# Nanobody mutations at the helical surface of a Thermincola FlgN family protein

Target, a FlgN family protein from Thermincola: MLKLAEELIAILQEQLDLYTQLLNLARAKRPVLVKGKIEELDGITKQEEAIIFQVGRLEGQRNRIHQALANHFALSPANLTATELEKRLDADAAARLRCVFDKMVNIFAELEKENKTNTELIEHSLEYVNFYLNILSNTDTSPSYNDNDKDRKNEAPARIFDQKI

Starting nanobody: QVQLQESGGGLVQAGGSLRLSCAASGRTFLIRAMGWFRQAPGKEREFVAAITWLAGFTNYADSVKGRFTISRDNAKNTVYLQMNSLKPEDTAVYYCAAKVLNRPLLEFSYWGQGTQVTVSS

Computed backbone of the complex, before any changes:
């Protein structure tokens, strides 16, 4: 009984550590997005995906322990909420579980906030690139003179559209 | 924000193969992982497979390891599930799902409508 609860707390702590790493990456992403450092952004995104993979593996382990606890308490897995589990554990285990859940709630709120801001920056950057490319598409119809030696700033590569996340 | 559309389901004999596709549209730059879940009548939805979008790490349920392969084509914003050596117990509605950047817990938060796979004896 206590052994299953200890295993759950240990897995949740591992997940908390991984979510903390995701938060650190989300914060590191902000100046990269502001400065438009695309290769550096790509590297951070790959690190995010490695952590997402590790979280997925731990989710499988947590689900198995959750089902074992539900069976132990004669509940369906859907009815064994964090609150119901806390009611059924000794005071020390319940307090430790609540502490981990509270930390997770805080990390999730911070992560959501950082990711929302980063998403807006990415969208703004994509809109700017699309605007710039539309200007380039229209230069062939201009009636004004064109001094090709002086218009080099307009040759931005279109490979940004080919990049997939 | 992200829309997912499955295709490729159908009726197949035991031992046969099918390939499912899931095309993503909308704000696809948010996608970090895509996966497949399935739900048989009267049962809870279960995880089948997932792949991370850029790096390509894969994870499989034990029940499908060695028989199913998940892959992606980033240029088409599409993920595939190649299902080989199909068994009657693989009969289910198969759902495509995505994990996205701006959702807490990085849970699967966008889902397709599902495609039926039926494996006859």
């Amino acid at each position: 009984m206590l052994k299953l609860a200890e295993e759950l707390i240990a897995i949740l702590q591992e997940q908390l550590d991984l979510y903390t790493q995701l938060l650190n990456l989300a914060r590191a992403k902000r100046p990269v997005l502001v400065k438009g450092k695309i290769e550096e952004l790509d590297g951070i995104t790959k690190q995010e995906e490695a952590i997402i993979f590790q979280v997925g593996r731990l989710e499988g382990q947590r689900n198995r322990i959750h089902q074992a606890l539900a069976n132990h308490f004669a509940l369906s897995p859907a009815n064994l909420t964090a609150t119901e589990l806390e009611k059924r554990l000794d005071a020390d285990a319940a307090a430790r579980l609540r502490c981990v859940f509270d930390k997770m709630v805080n990390i999730f709120a911070e992560l959501e906030k950082e990711n929302k801001t980063n998403t807006e920056l990415i969208e703004h950057s994509l809109e700017y690139v699309n605007f710039y490319l539309n200007i380039l598409s229209n230069t062939d119809t201009s009636p004004s003179y064109n001094d090709n030696d002086k218009d080099r700033k307009n040759e931005a590569p279109a490979r940004i559209f080919d990049q997939k996340i | 924000q992200v829309q997912l559309q499955e295709s490729g389901g159908g009726l197949v004999q035991a031992g046969g193969s099918l390939r499912l596709s899931c095309a993503a549209s909308g704000r696809t730059f948010l996608i970090r992982a895509m996966g497949w879940f399935r739900q048989a009548p009267g049962k809870e939805r279960e995880f089948v497979a997932a792949i991370t979008w850029l790096a390509g790490f894969t994870n499989y349920a034990d029940s499908v390891k060695g028989r199913f392969t998940i892959s992606r084509d980033n240029a088409k914003n599409t993920v595939y599930l190649q299902m080989n050596s199909l068994k009657p117990e693989d009969t289910a509605v198969y759902y495509c799902a995505a994990k996205v950047l701006n959702r807490p817990l990085l849970e699967f938060s966008y889902w397709g409508q599902g495609t039926q796979v039926t494996v006859s004896s």

The site is mainly helical. The nanobody's CDR1 lies near target Thr119 and Glu123, CDR2 covers target Glu49 and Phe53, and CDR3 reaches target Leu22, Phe108 and Asn115. Numbering is sequential along each chain, with no antibody scheme.

All structures and binding effects here are computed rather than measured, so they may be mistaken. Each trial mutates the nanobody and is compared with the parent, the best design so far.

## The CDR3 loop

Trial 1 is Lys99Met, replacing a lysine that forms a salt bridge with target Glu59. Predicted binding is about unchanged, so the parent stays. Met99 only grazes target Ile52, while the nanobody shifts and its Leu106 picks up target Val55. The salt bridge appears dispensable.

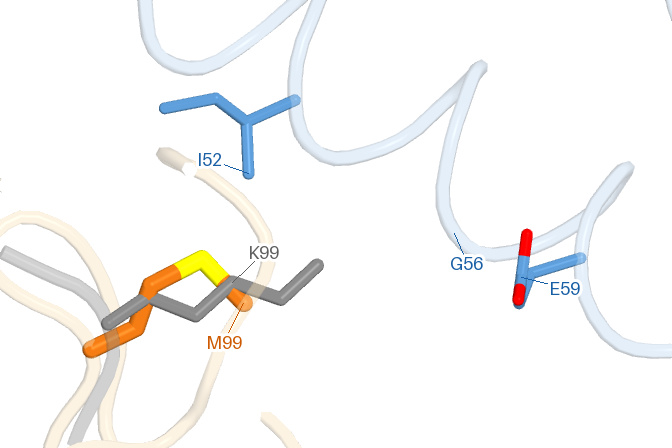
Lys99Met with target Ile52, Gly56 and Glu59, showing the old side chain in gray, the new one in orange and target residues in blue. Only one of the repeated predictions is pictured each time, with dashes for its possible hydrogen bonds; some don't hold up in repeat predictions, and the text doesn't count them.

Trial 2, Leu105Pro, changes a leucine resting against target Phe108. The variant is a better predicted binder and becomes the parent. Pro105 keeps that contact, and neighboring Pro104 gains target Leu111. Proline restricts the backbone, so it may hold the loop in a shape that suits this hydrophobic patch.

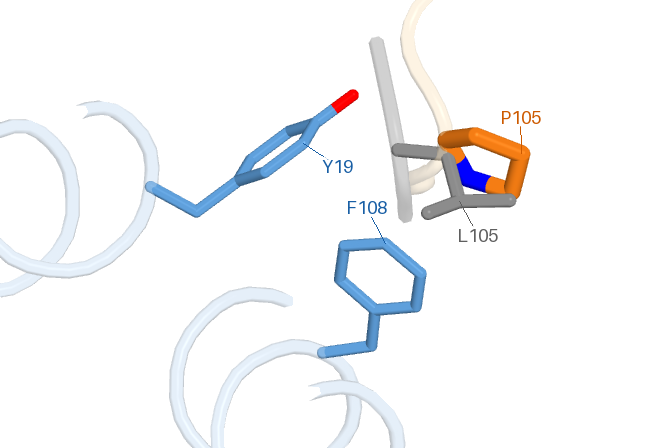
Leu105Pro beside target Tyr19 and Phe108.

In trial 3, Arg103His replaces an arginine with no steady target contact. The prediction hardly moves, and the parent is kept. His103 merely brushes target Glu112, suggesting that neither side chain contributes much.

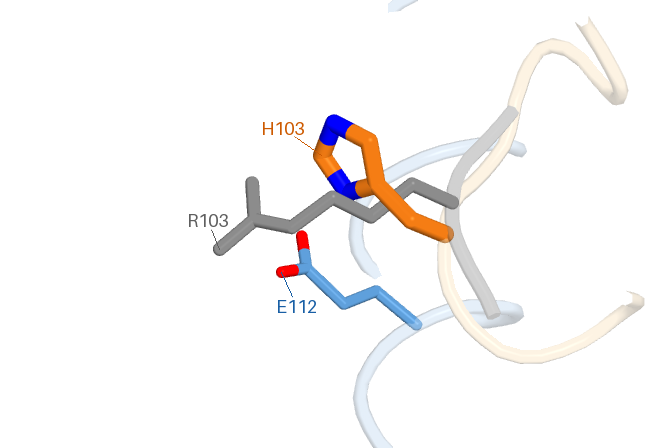
Arg103His near target Glu112.

## The faces around target Glu49 and Thr119

Trial 4 combines Arg32Gln/Phe57Tyr. Arg32 pairs with target Glu48 and touches Thr45, Glu49 and Ile52, but sits near the target's positively charged Lys29. Phe57 lies on target Ala50 and Phe53. Computed binding goes up, and both mutations carry forward.

Gln32 retains only target Ile52, while Tyr57 adds target Glu49 to the old ring's contacts. In the shifted pose, nanobody Thr52 hydrogen-bonds to that glutamate and Asn102 reaches target Thr119. Relief of charge repulsion and a better CDR2 fit are both plausible, but the trial cannot separate them.

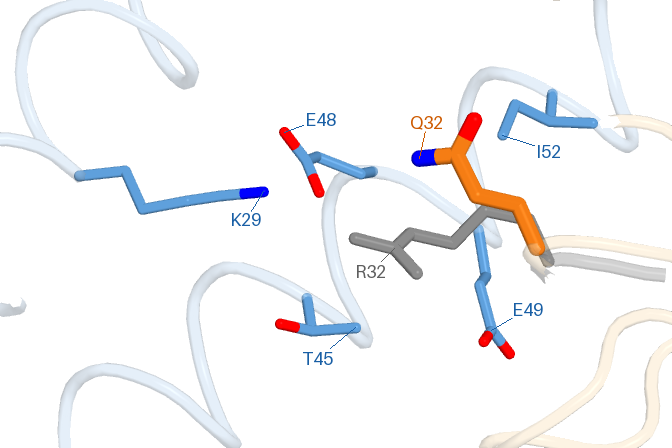
Arg32Gln among target Lys29, Thr45, Glu48, Glu49 and Ile52.

Trial 5 is Leu30Ala/Leu101Phe. Both leucines touch target Thr119, and Leu101 also packs against target Asn115 and makes a backbone hydrogen bond to it. The pair comes out far behind in the prediction and is dropped. Ala30 has no steady contact. Phe101 keeps the hydrogen bond but packs against target Thr119 and Ile122 as the pose moves. Lost packing at 30, a poorly accommodated ring at 101, or both could be responsible.

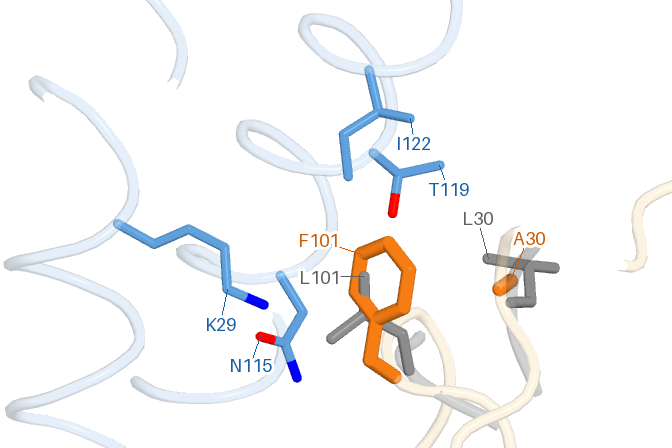
Leu30Ala/Leu101Phe with target Asn115, Thr119 and Ile122.

Trial 6 makes Thr52Trp/Leu54Gln/Leu101Val. Thr52 hydrogen-bonds to target Glu49, Leu54 lies against target Thr45 and Lys46, and Leu101 contacts target Asn115 and Thr119. Computed binding drops sharply, so the parent stays.

Trp52 spreads over target Glu49, Ile52 and Phe53 but loses the hydrogen bond. Gln54 gives up target Thr45, and Val101 only skims target Ile122. The nanobody shifts and CDR1 sheds contacts, which the added aromatic surface apparently cannot offset.

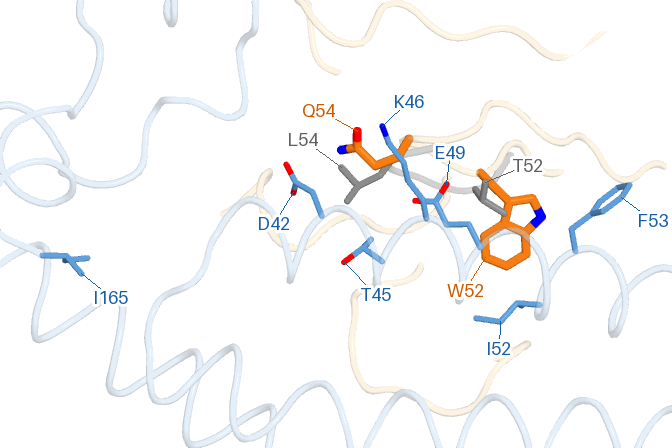
Thr52Trp/Leu54Gln near target Thr45, Lys46, Glu49, Ile52 and Phe53.

Trial 7, Thr28Tyr/Phe29Gln, changes a threonine with no steady contact and a ring lying across target Thr119, Ile122, Glu123 and Leu126. This is a poorer predicted binder and is set aside. Tyr28 finds no partner either, and Gln29 keeps only target Leu126. Losing the ring's broad packing is the likelier cause, though it is not tested alone.

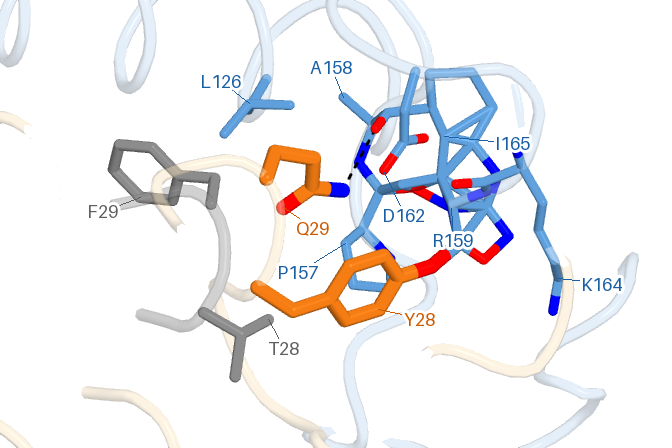
Thr28Tyr/Phe29Gln with target Leu126 and nearby Pro157, Arg159 and Ile165.

## The hydrophobic patch and the flanking loops

Trial 8 is Tyr57Leu/Pro105Phe/Leu106Tyr. Tyr57 covers target Glu49, Ala50 and Phe53. In this parent, Pro105 nestles among target Tyr19, Leu22, Ile52 and Leu111, and Leu106 touches target Tyr19 and Val55. The set is predicted to weaken binding and is not kept.

Leu57 loses target Glu49. Phe105 makes only a backbone hydrogen bond to target Tyr19, while Tyr106 takes over the proline's former partners and hydrogen-bonds to target Asn115. The rearrangement suggests that the patch does not readily hold both large rings.

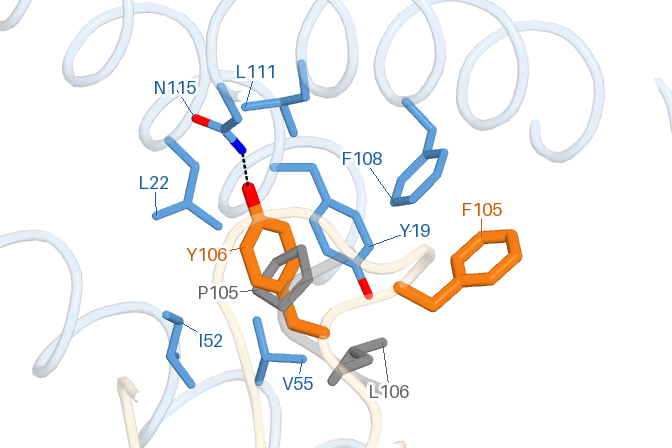
Pro105Phe/Leu106Tyr among target Tyr19, Leu22, Ile52, Leu111 and Asn115.

Trial 9 brings together Phe29Tyr/Leu54Arg/Lys99Met. Phe29 spans the target surface from Thr119 to Leu126. Leu54 touches target Thr45 and Lys46, with a backbone hydrogen bond to Glu49, and Lys99 now only grazes target Ile52. The variant comes out ahead in the prediction and becomes the parent.

In the new pose, Tyr29 hydrogen-bonds to target Glu123 and packs against Val129 and Leu133. Arg54 keeps the backbone bond and adds a salt bridge to target Asp42, packing against target Phe131 and Tyr132, and a hydrogen bond to the Phe131 backbone. Met99 settles on target Ile52. Since Lys99Met alone made little difference in the starting design, the other two are likelier contributors, each pairing nonpolar surface with a polar tip suited to an acidic partner.

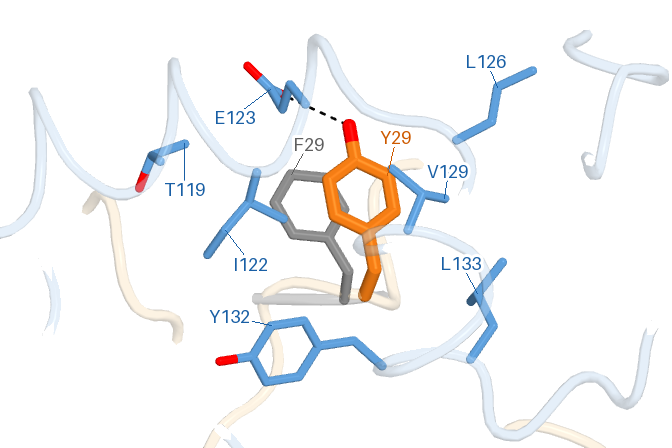
Phe29Tyr with target Ile122, Glu123, Leu126, Val129 and Leu133.

## CDR1 and CDR2 at the acidic residues

Trial 10 is Arg27Phe/Thr52Ile/Gly56Asp. Arg27 forms a salt bridge with target Glu123, Thr52 hydrogen-bonds to target Glu49, and Gly56 sits at the edge of that same glutamate. Computed binding falls steeply, and the parent stays. The variant has no reliable modelled pose, so its contacts are unknown. Removing two polar partners and putting an acid beside target Glu49 could each hurt.

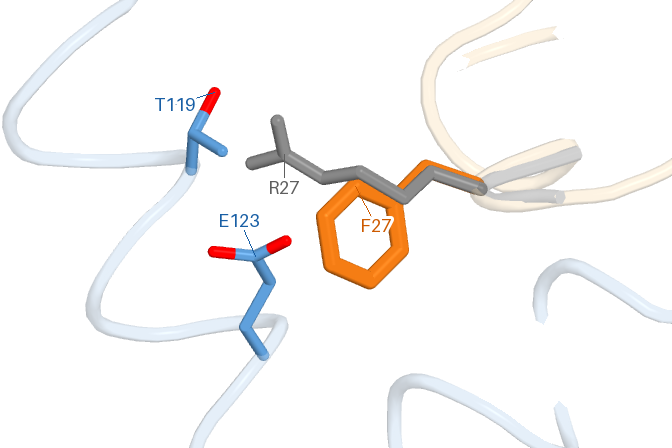
Arg27Phe laid onto the parent's pose, with target Thr119 and Glu123.

Trial 11, Trp53Asn/Arg54Trp/Ala55Lys, replaces three residues whose backbones hydrogen-bond to target Glu49. Arg54 also pairs with target Asp42, and Ala55 lies against target Lys46. The result is a much poorer predicted binder and is discarded. No trustworthy pose emerges to explain it. Tryptophan cannot replace the salt bridge, and Lys55 might repel target Lys46, but these remain guesses.

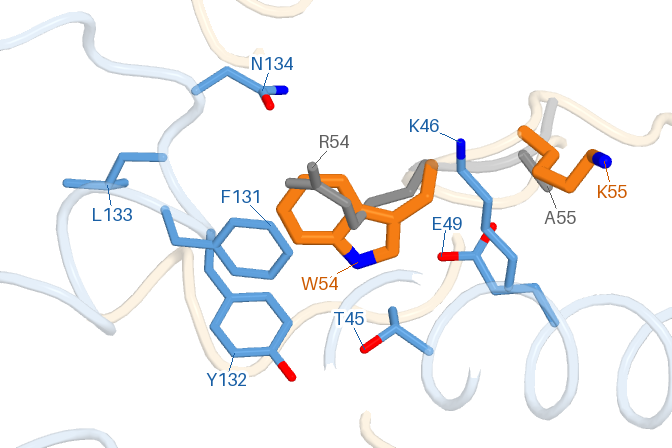
Arg54Trp/Ala55Lys laid onto the parent's pose, near target Lys46, Glu49, Phe131 and Tyr132.

Trial 12 tests Tyr29His, where the tyrosine hydrogen-bonds to target Glu123 and touches Val129 and Leu133. The two are about level in the prediction, so Tyr29 stays. His29 preserves those interactions and adds target Tyr132. Either polar ring seems able to do the job.

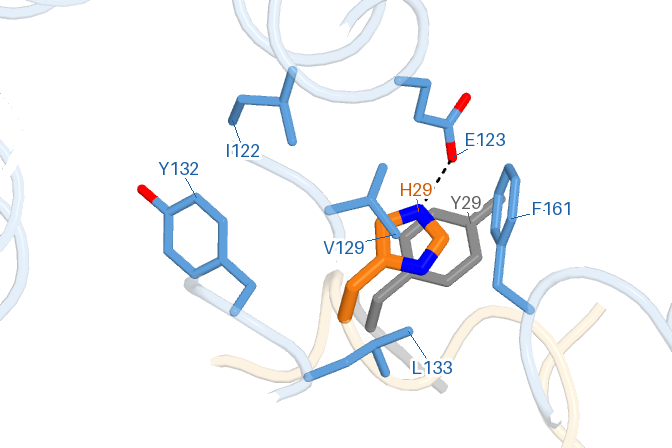
Tyr29His with target Glu123, Val129, Tyr132 and Leu133.

## Position 57 and CDR3

Trial 13 makes Tyr57Phe/Thr58Lys/Pro104Met. Tyr57 lies across target Glu49, Ala50 and Phe53, while Thr58 and Pro104 only brush target Phe53 and Glu112, respectively. Computed binding goes down, and the parent is retained.

Phe57 keeps the same partners, Lys58 forms a salt bridge with target Asp147, and Met104 reaches target Tyr19, Phe108, Leu111 and Glu112. However, the shifted nanobody loses Asn59's hydrogen bond to the target Phe53 backbone, along with packing by Leu101 and Asn102. Those losses may outweigh the gains.

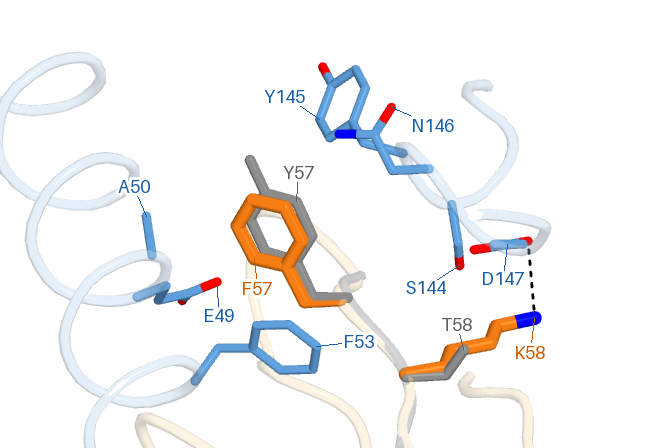
Tyr57Phe/Thr58Lys with target Glu49, Ala50, Phe53 and Asp147, the parent laid onto the new pose.

Trial 14, Tyr57Val/Leu101Asn, replaces the same ring and a leucine resting on target Asn115. It comes out behind in the prediction and is dropped. Val57 touches only target Phe53, and Asn101 trades packing for a hydrogen bond to target Asn115. Nanobody Trp53 also loses its backbone bond to target Glu49, hinting that the smaller side chain at 57 supports CDR2 less well.

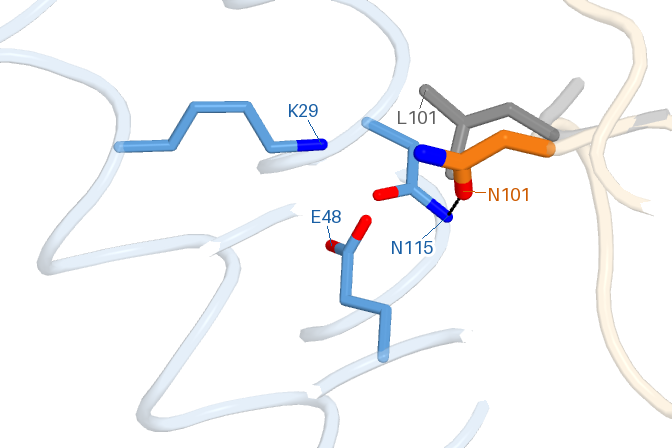
Leu101Asn with target Lys29, Glu48 and Asn115, the parent laid onto the new pose.

Trial 15 is Tyr57Lys/Asn102Leu, changing that tyrosine and an asparagine that touches target Thr119. The pair is predicted to weaken binding greatly, so the parent stands. Lys57 contacts only target Phe53, forming no salt bridge with Glu49, and Leu102 just skims target Asn115. Nanobody Thr52 loses its hydrogen bond as the pose shifts. Either mutation could be unseating the loops.

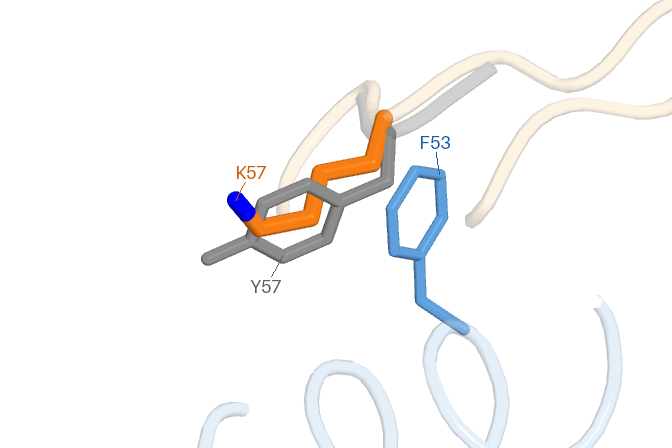
Tyr57Lys beside target Phe53, the parent laid onto the new pose.

## The whole interface

The best design comes from trial 9 and carries Phe29Tyr/Arg32Gln/Leu54Arg/Phe57Tyr/Lys99Met/Leu105Pro. It is a far better predicted binder than the start, with a confidently modelled interface.

Final nanobody: QVQLQESGGGLVQAGGSLRLSCAASGRTYLIQAMGWFRQAPGKEREFVAAITWRAGYTNYADSVKGRFTISRDNAKNTVYLQMNSLKPEDTAVYYCAAMVLNRPPLEFSYWGQGTQVTVSS

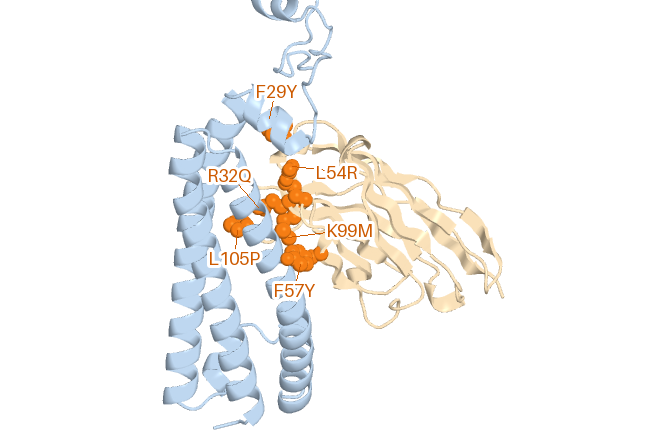
The final complex, with the target pale blue, the nanobody pale orange and side chains that differ from the start as orange spheres.

The predictions favor a CDR2 that holds target Glu49 through Thr52 and the backbone of residues 53 to 55, with Arg54 reaching target Asp42 and Tyr57 covering target Phe53. In CDR1, they favor Arg27 and a tyrosine or histidine at 29 facing target Glu123, with Leu30 on target Thr119 and neutral Gln32 in place of an arginine near target Lys29. In CDR3, they favor Leu101 against target Asn115, and Pro105 and Leu106 on the hydrophobic patch. Positions 99 and 103 look more tolerant.

Designs fare worse in the predictions when they lose the ring at 29 or 57, replace Thr52 or Leu101, or put large aromatics at both 105 and 106. Those changes all come with other mutations, so their individual costs are uncertain. Only Leu105Pro shows a predicted gain on its own.